# Fitting a minibinder to the helical face of a DUF4145 protein

How does a small protein cover an oily surface that has charges around its edge? That is the problem posed by this site on a DUF4145 domain-containing protein from Pseudomonadota. Its helices display leucines and isoleucines among small alanines and glycine, bordered by acidic and basic side chains. All structures and binding changes here come from computation, not experiment.

Target sequence: MLDEVYAALHADSRRLAMMGARAIIDKAIGRRIGDKGNFAKGLDELQKANLLSQQERPIIEAAFDAGSAAMHRGHQPSADSLNTTIDIVERVIHAEILEEKAKELVAATPKRAPRAANSATEKRDTAG

Starting binder, 63 residues: QLSEAEARGMAGAIVDIMKRRHFRRTHPGGDLADIDEILSPEDLAYFERMFEFMLDFFAEDEQ

Folding the sequences together gives this model.
């Protein structure tokens, strides 16, 4: 049985996590291909970027198909489905953070970029 | 559509799962009730950054 995920999924926690994961993935897809209205094409792009594996794809498709039709009474995603979805989300967030850091460095200054000490320790404001 | 309270709830739920999975991998058998005392400051800062980034990500809902 799925002990850690089941405990974390108690009550509203599971619903909120899946809702948030869906929103993040939809937004990441939109940033990559615009609003083409094709979720499957968005997942193609995530696979090309190594953010989604071939093995993970049918799991996320089932989770989100259920989510669009399936506030189905009493039906809940499996712990495997939730864990897979969260793994994908974490990869997507990391990719987005790295892209924001790169844009920040490029936009720093026309003369000379201020030397951020290091990004790993960061307590500095990233919004500027 | 997505209220600030909903965004905080969703981001918190995701980060909680990520944090607990990380804790169980790095401190097997540790008591989850002590997670904030046992995880390093670097780990705690990482998950705080993840939470804040998700809030910003949700807030960019204008087109």
């Amino acid at each position: 049985m799925l002990d850690e995920v089941y405990a974390a999924l108690h009550a509203d926690s599971r619903r909120l996590a899946m809702m948030g994961a869906r929103a993040i993935i939809d937004k990441a897809i939109g940033r990559r291909i615009g609003d083409k209205g094709n979720f499957a094409k968005g997942l193609d792009e995530l696979q090309k970027a190594n953010l989604l594996s071939q093995q993970e794809r049918p799991i996320i498709e089932a989770a989100f198909d259920a989510g669009s039709a399936a506030m189905h009474r009493g039906h809940q995603p499996s712990a495997d489905s939730l864990n897979t979805t969260i793994d994908i989300v974490e990869r997507v967030i990391h990719a987005e953070i790295l892209e924001e850091k790169a844009k920040e460095l490029v936009a720093a200054t026309p003369k000379r970029a201020p030397r951020a000490a290091n990004s790993a320790t960061e307590k500095r404001d990233t919004a500027g | 559509q997505l209220s600030e309270a909903e965004a905080r709830g969703m981001a918190g739920a995701i980060v909680d799962i990520m944090k607990r999975r990380h804790f169980r991998r790095t401190h097997p058998g540790g008591d989850l009730a002590d997670i904030d005392e046992i995880l390093s400051p670097e780990d705690l800062a990482y998950f705080e950054r993840m939470f804040e980034f998700m809030l910003d990500f949700f807030a960019e809902d204008e087109q």

The binder meets the target with two helices and a trailing loop. Each round mutates the parent sequence, meaning the best design so far, and is compared with it. Mutations always refer to the binder.

## The two helices and the loop

What happens to binding if we go with Met10→Ile/Glu60→Arg? It is predicted to weaken. On the first helix, Met10 lies across target Leu16, Met19 and Gly20, and the shorter isoleucine misses Met19. In the loop, Arg60 gains a salt bridge to target Glu100 but puts a positive charge beside target Arg31, formerly Glu60's partner. Binder Asp61 also loses its bridge to target Lys27. Either mutation could be responsible.

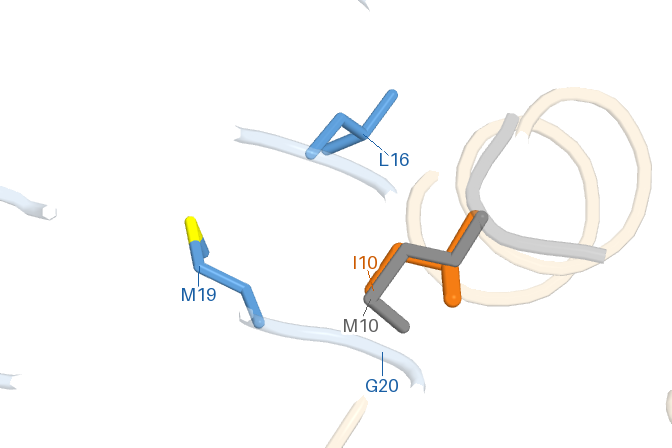
Met10→Ile, with the old side chain in gray, the new one in orange, and target Leu16, Met19 and Gly20 in blue. Each close-up shows one of several predicted models, with close polar atoms joined by dashes; the text counts only contacts that most of the models share.

Does Ile14→Tyr/Arg21→Tyr disrupt the binder's association with the target? Yes, the modelled association suffers. Ile14 sits against target Ala17, Gly20 and Ile86. Tyrosine leaves Ile86 and hydrogen-bonds to the target backbone at Ala17 and Ala21, while Tyr21 gives up arginine's salt bridge to target Asp87. The binder shifts and its Met10 comes off the target, suggesting that the rings do not fit the original arrangement.

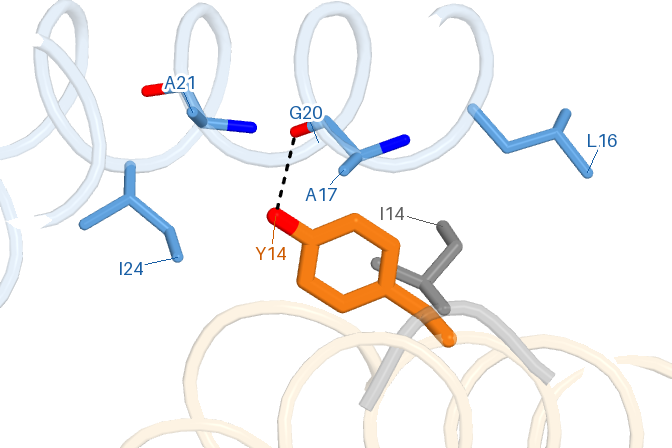
Ile14→Tyr near target Leu16, Ala17, Gly20, Ala21 and Ile24, with the old binder laid onto the new pose.

Could Phe57→Met/Glu62→Asn cost the binder some of its grip? No, the predicted grip tightens. On the second helix, Met57 keeps phenylalanine's packing against target Ile24, Lys27 and Arg31 and trades Glu96 for Ala28. A flexible chain may settle here more easily than a rigid ring. In the loop, Glu62 had no lasting contact and Asn62 only grazes target Lys27. Both mutations enter the parent sequence.

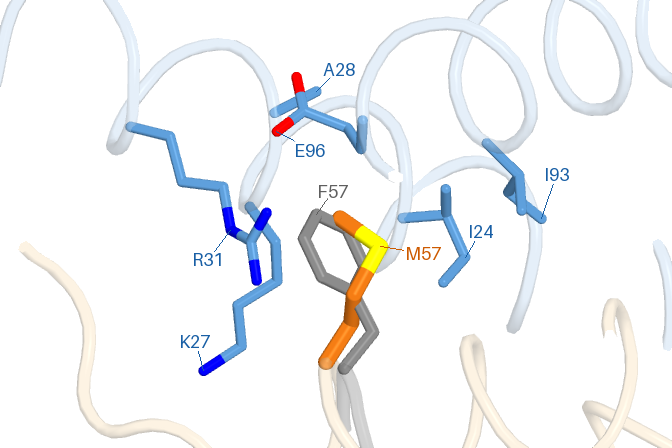
Phe57→Met among target Ile24, Lys27, Ala28, Arg31, Ile93 and Glu96.

Does Phe53→Pro/Asn62→Gly confer improved recognition of the target? No, computed recognition worsens. Phe53 spans target Ile93, Glu96, Ile97 and Glu100, whereas proline reaches only the isoleucines. Proline also lacks the backbone NH that a helix uses for hydrogen bonding. That makes it a likelier cause than Gly62, which loses only a faint touch on target Lys27.

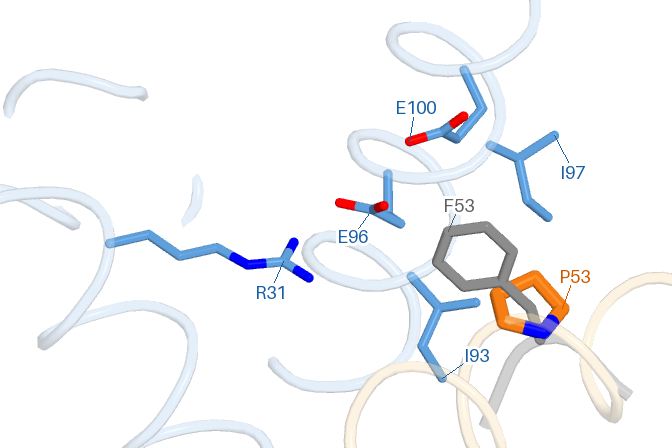
Phe53→Pro beside target Arg31, Ile93, Glu96, Ile97 and Glu100.

What happens if we go with Ile17→Leu/Asp61→Ser? Very little, by prediction. Leucine covers target Leu82 and Ile86 just as isoleucine does, so either shape seems to serve. Asp61 only brushes the target in this parent, leaving serine little to lose. The parent sequence stays.

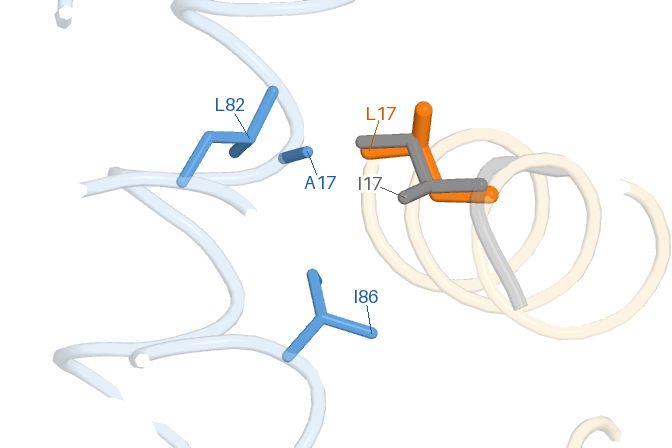
Ile17→Leu with target Ala17, Leu82 and Ile86.

## Polar edges and neighbouring packing

Does Arg21→Lys/Asn62→Gln disrupt association? No, predicted association is about the same, and neither mutation is kept. Both preserve the existing chemistry. Like arginine, Lys21 bridges to target Asp87 and hydrogen-bonds to the backbone of target Asn83. Gln62 skims target Lys27 as asparagine does.

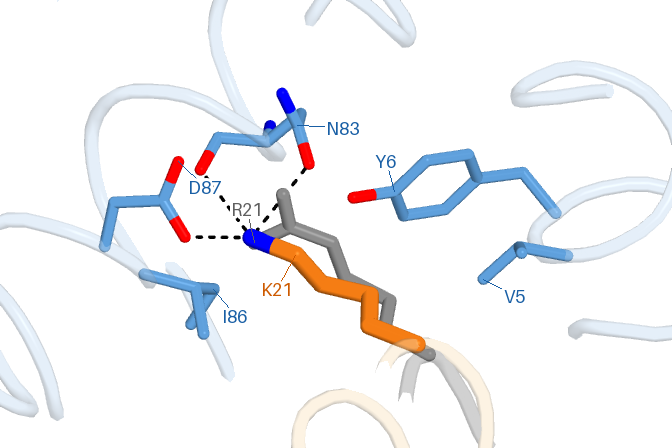
Arg21→Lys near target Val5, Tyr6, Asn83, Ile86 and Asp87.

Could Met57→Ile/Glu60→Asp cost some grip? Yes, the grip is expected to loosen. Both side chains become shorter. Ile57 still meets target Ile24 and Lys27 but loses Ala28 and Arg31, and Asp60 pairs with target Lys27 in place of Arg31. Reach may matter here, since neither now engages that arginine.

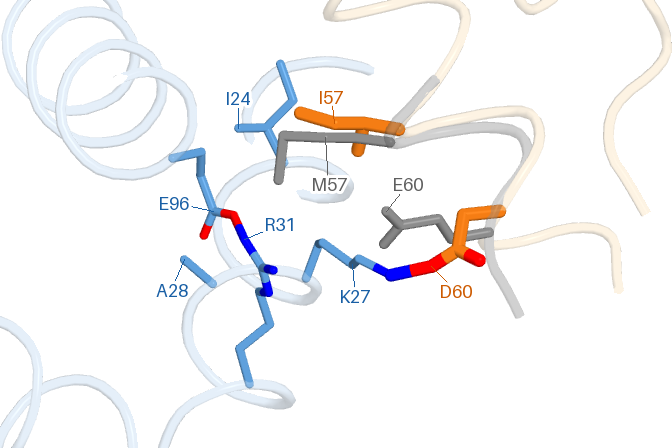
Met57→Ile and Glu60→Asp with target Ile24, Lys27, Ala28, Arg31 and Glu96.

Does Ala13→Ser/Arg21→Val improve recognition? No, it is roughly unchanged in the model, so the parent stands. The binder's new serine keeps alanine's packing on target Leu16 and Ala17. Val21 abandons the polar bonds to target Asn83 and Asp87 and meets target Leu2 and Tyr6 instead. Hydrophobic contact can apparently substitute for an exposed salt bridge, which must compete with water.

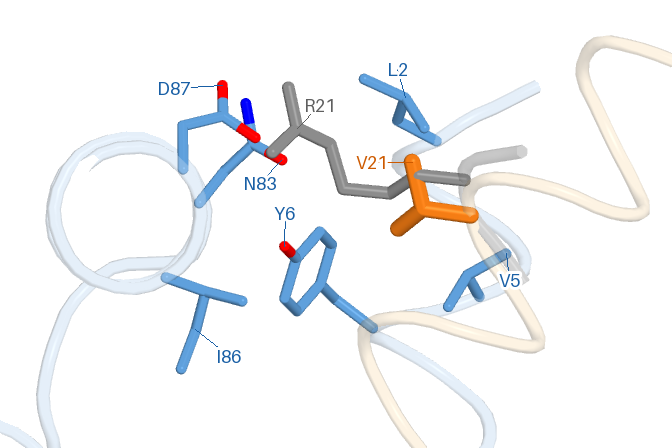
Arg21→Val near target Leu2, Val5, Tyr6, Asn83, Ile86 and Asp87.

What happens to binding with Ile14→Val/Met57→Phe? Predicted binding gets weaker. Valine, one carbon smaller, loses target Ile86. The restored Phe57 keeps methionine's packing partners and adds target Glu96, so touching more residues does not guarantee a better fit. This round alone cannot divide the blame.

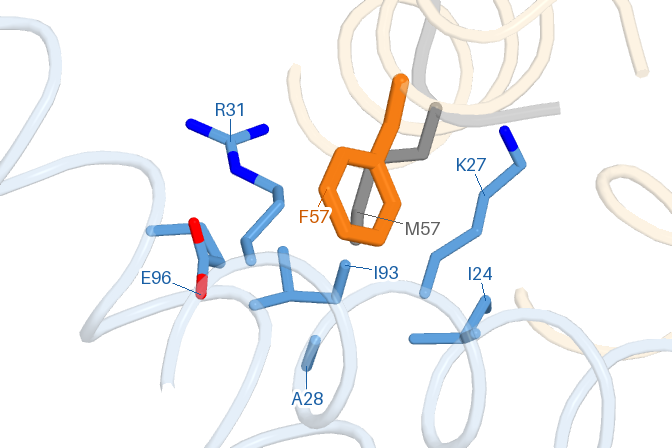
Met57→Phe among target Ile24, Lys27, Ala28, Arg31, Ile93 and Glu96.

## The hydrophobic face and its margins

Does Met50→Arg/Phe58→Leu disrupt association? No, the prediction is that it promotes it. On the second helix, Arg50 rests on target Ile97, where methionine met Glu90, Ile93 and His94. Leu58 keeps target Ala23 and Ile24 but lets go of Gly20. Meanwhile binder Arg21 gains packing on target Ile86 and a salt bridge to Glu90. Leucine may fit more comfortably, and arginine may suit the nearby acids, but the contacts do not clearly explain the gain. Both mutations join the parent sequence.

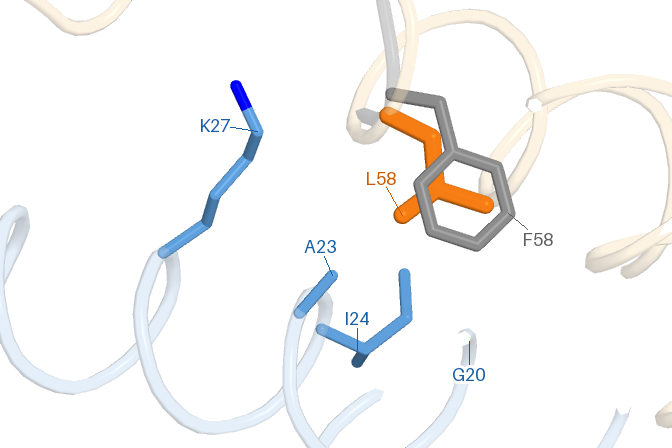
Phe58→Leu beside target Gly20, Ala23, Ile24 and Lys27.

Could Met10→Phe/Ile14→Trp cost some grip? Yes, the modelled grip loosens sharply. Phe10 retains methionine's partners. Trp14, however, leaves target Gly20 and reaches Ala21 and Val89, while binder Ile17 loses target Leu82. As with tyrosine earlier, a large ring at position 14 probably unsettles the first helix, though Phe10 may contribute.

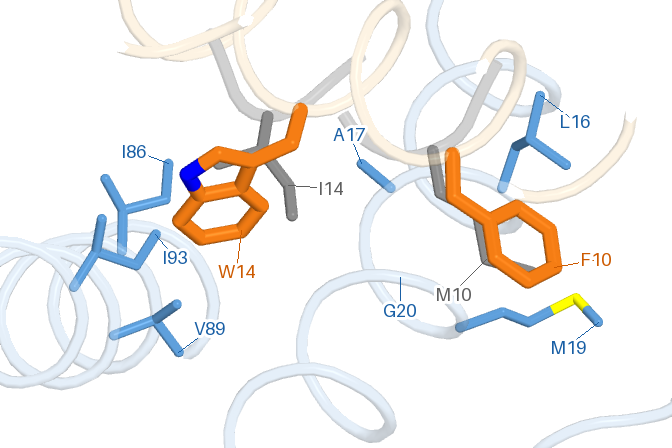
Ile14→Trp and Met10→Phe against target Leu16, Ala17, Met19, Gly20, Ile86, Val89 and Ile93.

Does Gly9→Pro/Asn62→Thr improve recognition? No, predicted recognition hardly moves. Position 9, early in the first helix, only grazes target Leu16 with either residue. Thr62 replaces asparagine's packing on target Lys27 with a hydrogen bond, which may be worth little at the exposed end of the chain. The parent is retained.

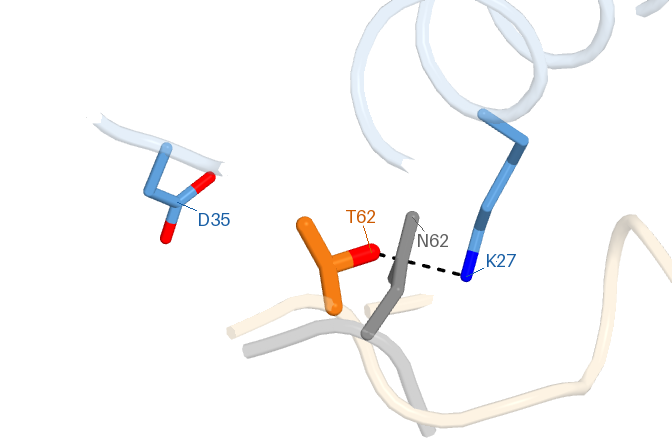
Asn62→Thr near target Lys27 and Asp35.

What happens if we go with Arg21→Ser/Asn62→Tyr? Computed binding gets much weaker. Ser21 loses arginine's links to target Asn83, Ile86, Asp87 and Glu90, and Tyr62 comes away from target Lys27. Unlike the earlier valine, serine finds no replacement partner. That may explain the drop, although tyrosine's share is unknown.

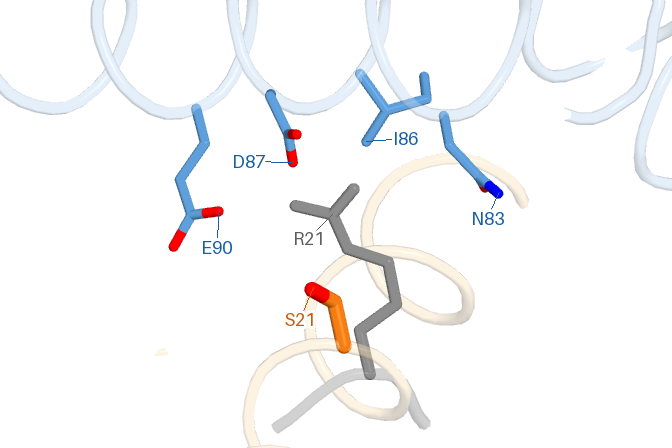
Arg21→Ser with target Asn83, Ile86, Asp87 and Glu90.

Does Ala13→Gly/Leu58→Arg disrupt association? Yes, severely, according to the prediction. Glycine loses target Leu16, scarcely meets Ala17 and is a poor helix former. Arg58 makes no stable contact where leucine covered target Ala23 and Ile24, plausibly because a charge is unwelcome on a nonpolar patch beside target Lys27. Both helices thus lose packing at once.

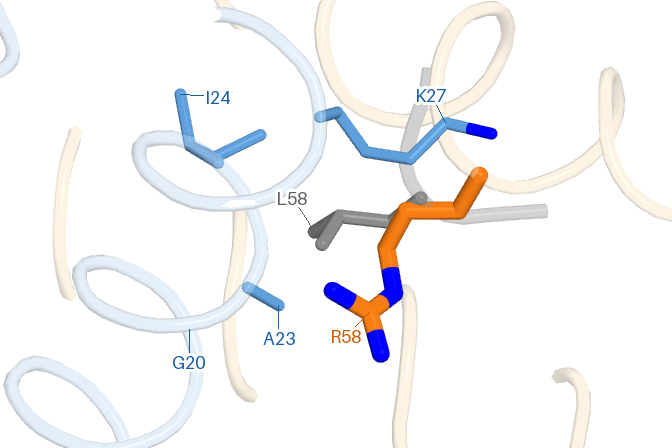
Leu58→Arg beside target Gly20, Ala23, Ile24 and Lys27.

Could Met18→His/Leu32→Ile cost some grip? Yes, a large loss is predicted. Met18 lies against target Ile86, Val89 and Glu90. Histidine hydrogen-bonds to Glu90 but loses Val89, and nearby binder Arg21 sheds most of its contacts. Loop position 32 has no lasting target contact in either form, so the likelier cause is a polar ring in a hydrophobic spot.

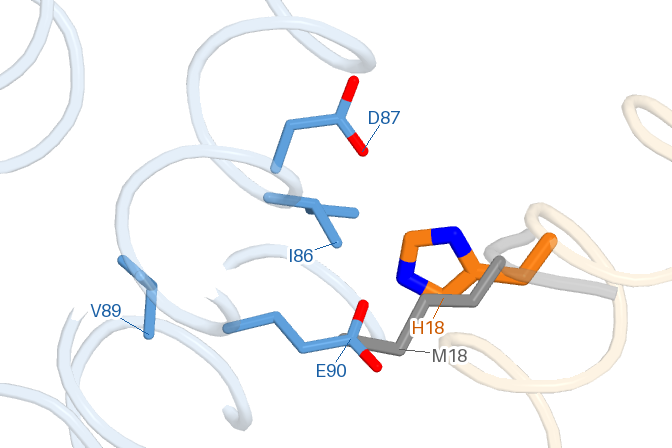
Met18→His with target Ile86, Asp87, Val89 and Glu90.

Does Ile14→Val/Met54→Ile improve recognition? No, it is expected to stay about level, and the parent is unchanged. Val14 trades target Ile86 for Ile24, while Ile54 keeps methionine's hold on target Ile24 and Ile93. Valine's acceptability here hints that Phe57 caused the loss when those two were paired, though the surrounding sequence differs.

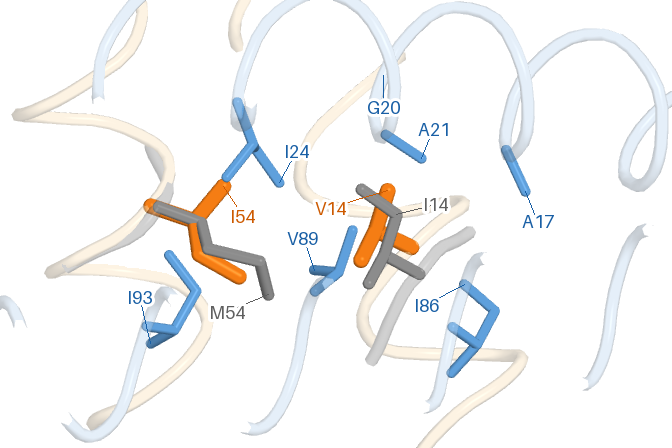
Ile14→Val and Met54→Ile among target Ala17, Gly20, Ala21, Ile24, Ile86, Val89 and Ile93.

## The second helix and the charged rim

What happens to binding with Arg50→Tyr/Leu58→Val? It weakens in the model. Tyr50 keeps target Ile97, adds Ile93 and His94, and hydrogen-bonds to the histidine. Val58 holds target Ile24 but no longer reaches Ala23. The lost packing or the lost positive charge may outweigh tyrosine's new contacts.

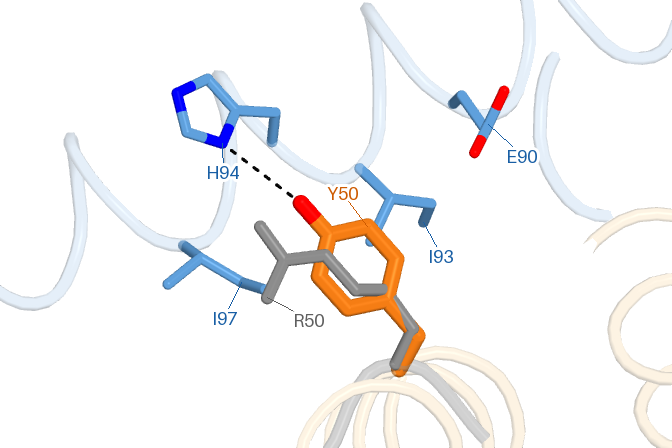
Arg50→Tyr near target Glu90, Ile93, His94 and Ile97.

Does Arg21→Met/Asn62→Gln disrupt association? No, computed association is essentially unaffected, so the parent remains. Met21 forms no salt bridges but packs against target Asn83 and Ile86, while Gln62 has only a light touch on target Lys27. As valine suggested, position 21 seems able to do without a charge if it keeps some packing.

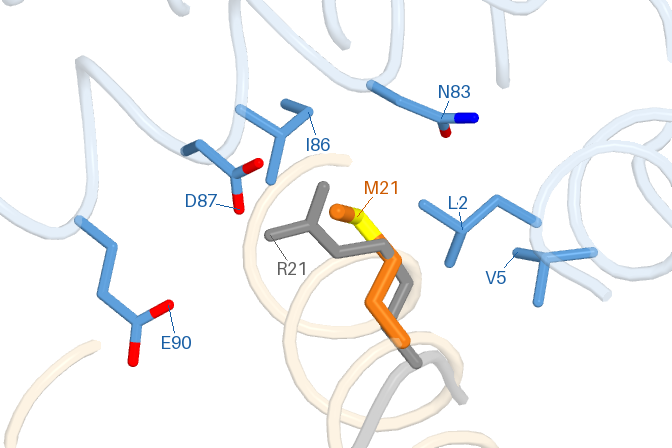
Arg21→Met near target Leu2, Val5, Asn83, Ile86, Asp87 and Glu90.

Could Arg50→Trp/Met57→His cost some grip? Yes, the predicted grip is far looser. Trp50 moves from target Ile97 to Glu90, Ile93 and His94. His57 hydrogen-bonds to target Glu96 but forfeits all of methionine's packing on Ile24, Lys27, Ala28 and Arg31. That loss is the most evident explanation, although the bulky tryptophan may add to it.

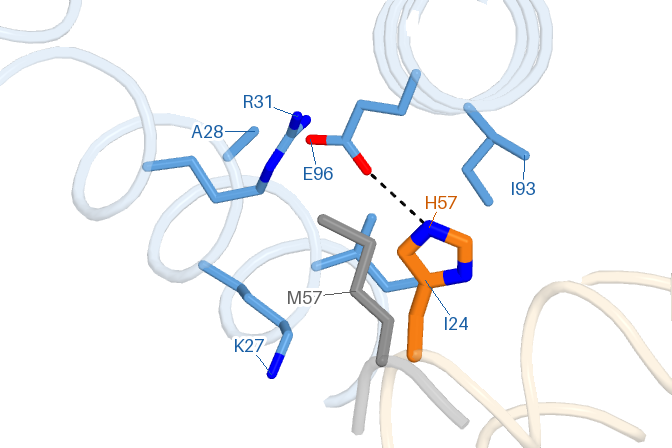
Met57→His among target Ile24, Lys27, Ala28, Arg31, Ile93 and Glu96.

## The resulting design

The best design carries Met50→Arg/Phe57→Met/Leu58→Leu's precursor change aside, four mutations in all: Met50→Arg, Phe57→Met, Phe58→Leu and Glu62→Asn. It is predicted to bind far better than the starting binder, with a confidently modelled interface. The mutations arrived in pairs, so none earns the credit alone.

Its sequence: QLSEAEARGMAGAIVDIMKRRHFRRTHPGGDLADIDEILSPEDLAYFERRFEFMLDMLAEDNQ

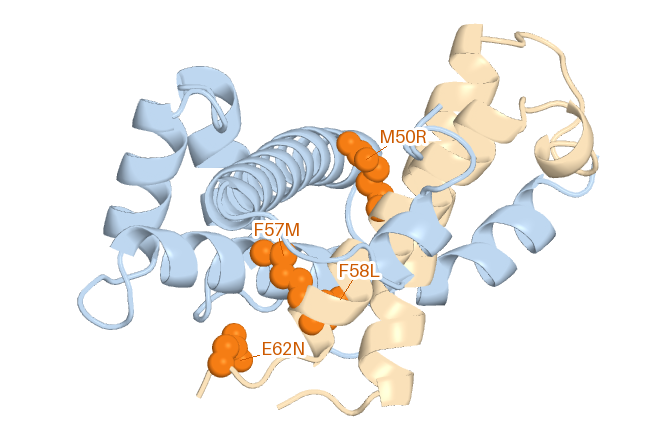
The final complex, with the target in pale blue, the binder in pale orange and the side chains that differ from the start as orange spheres.

## What this target wants

The predictions favor close hydrophobic packing from both helices. On the first, binder Met10 and a small residue at 13 cover the area around target Leu16, while a modest aliphatic residue at 14, isoleucine or leucine at 17, and Met18 cover the surface from target Ala17 to Leu82, Ile86 and Val89. On the second, Phe53 and methionine or isoleucine at 54 meet target Ile93, and the flexible Met57 and Leu58 gather around target Ile24.

At the rim, the models favor Arg50 beside target Ile97 and Glu60 paired with target Arg31. Binder position 21 accepts either a positive side chain or a nonpolar one that stays in contact, and position 62 tolerates asparagine, glutamine or threonine.

Judging from paired mutations, the predictions argue against large rings at binder positions 14 and 50, histidine at 18 or 57, glycine at 13, serine at 21, proline at 53, shorter branched residues at 57 or 58, and arginine at 58 or 60. In these models, a new hydrogen bond is a poor exchange for lost hydrophobic packing.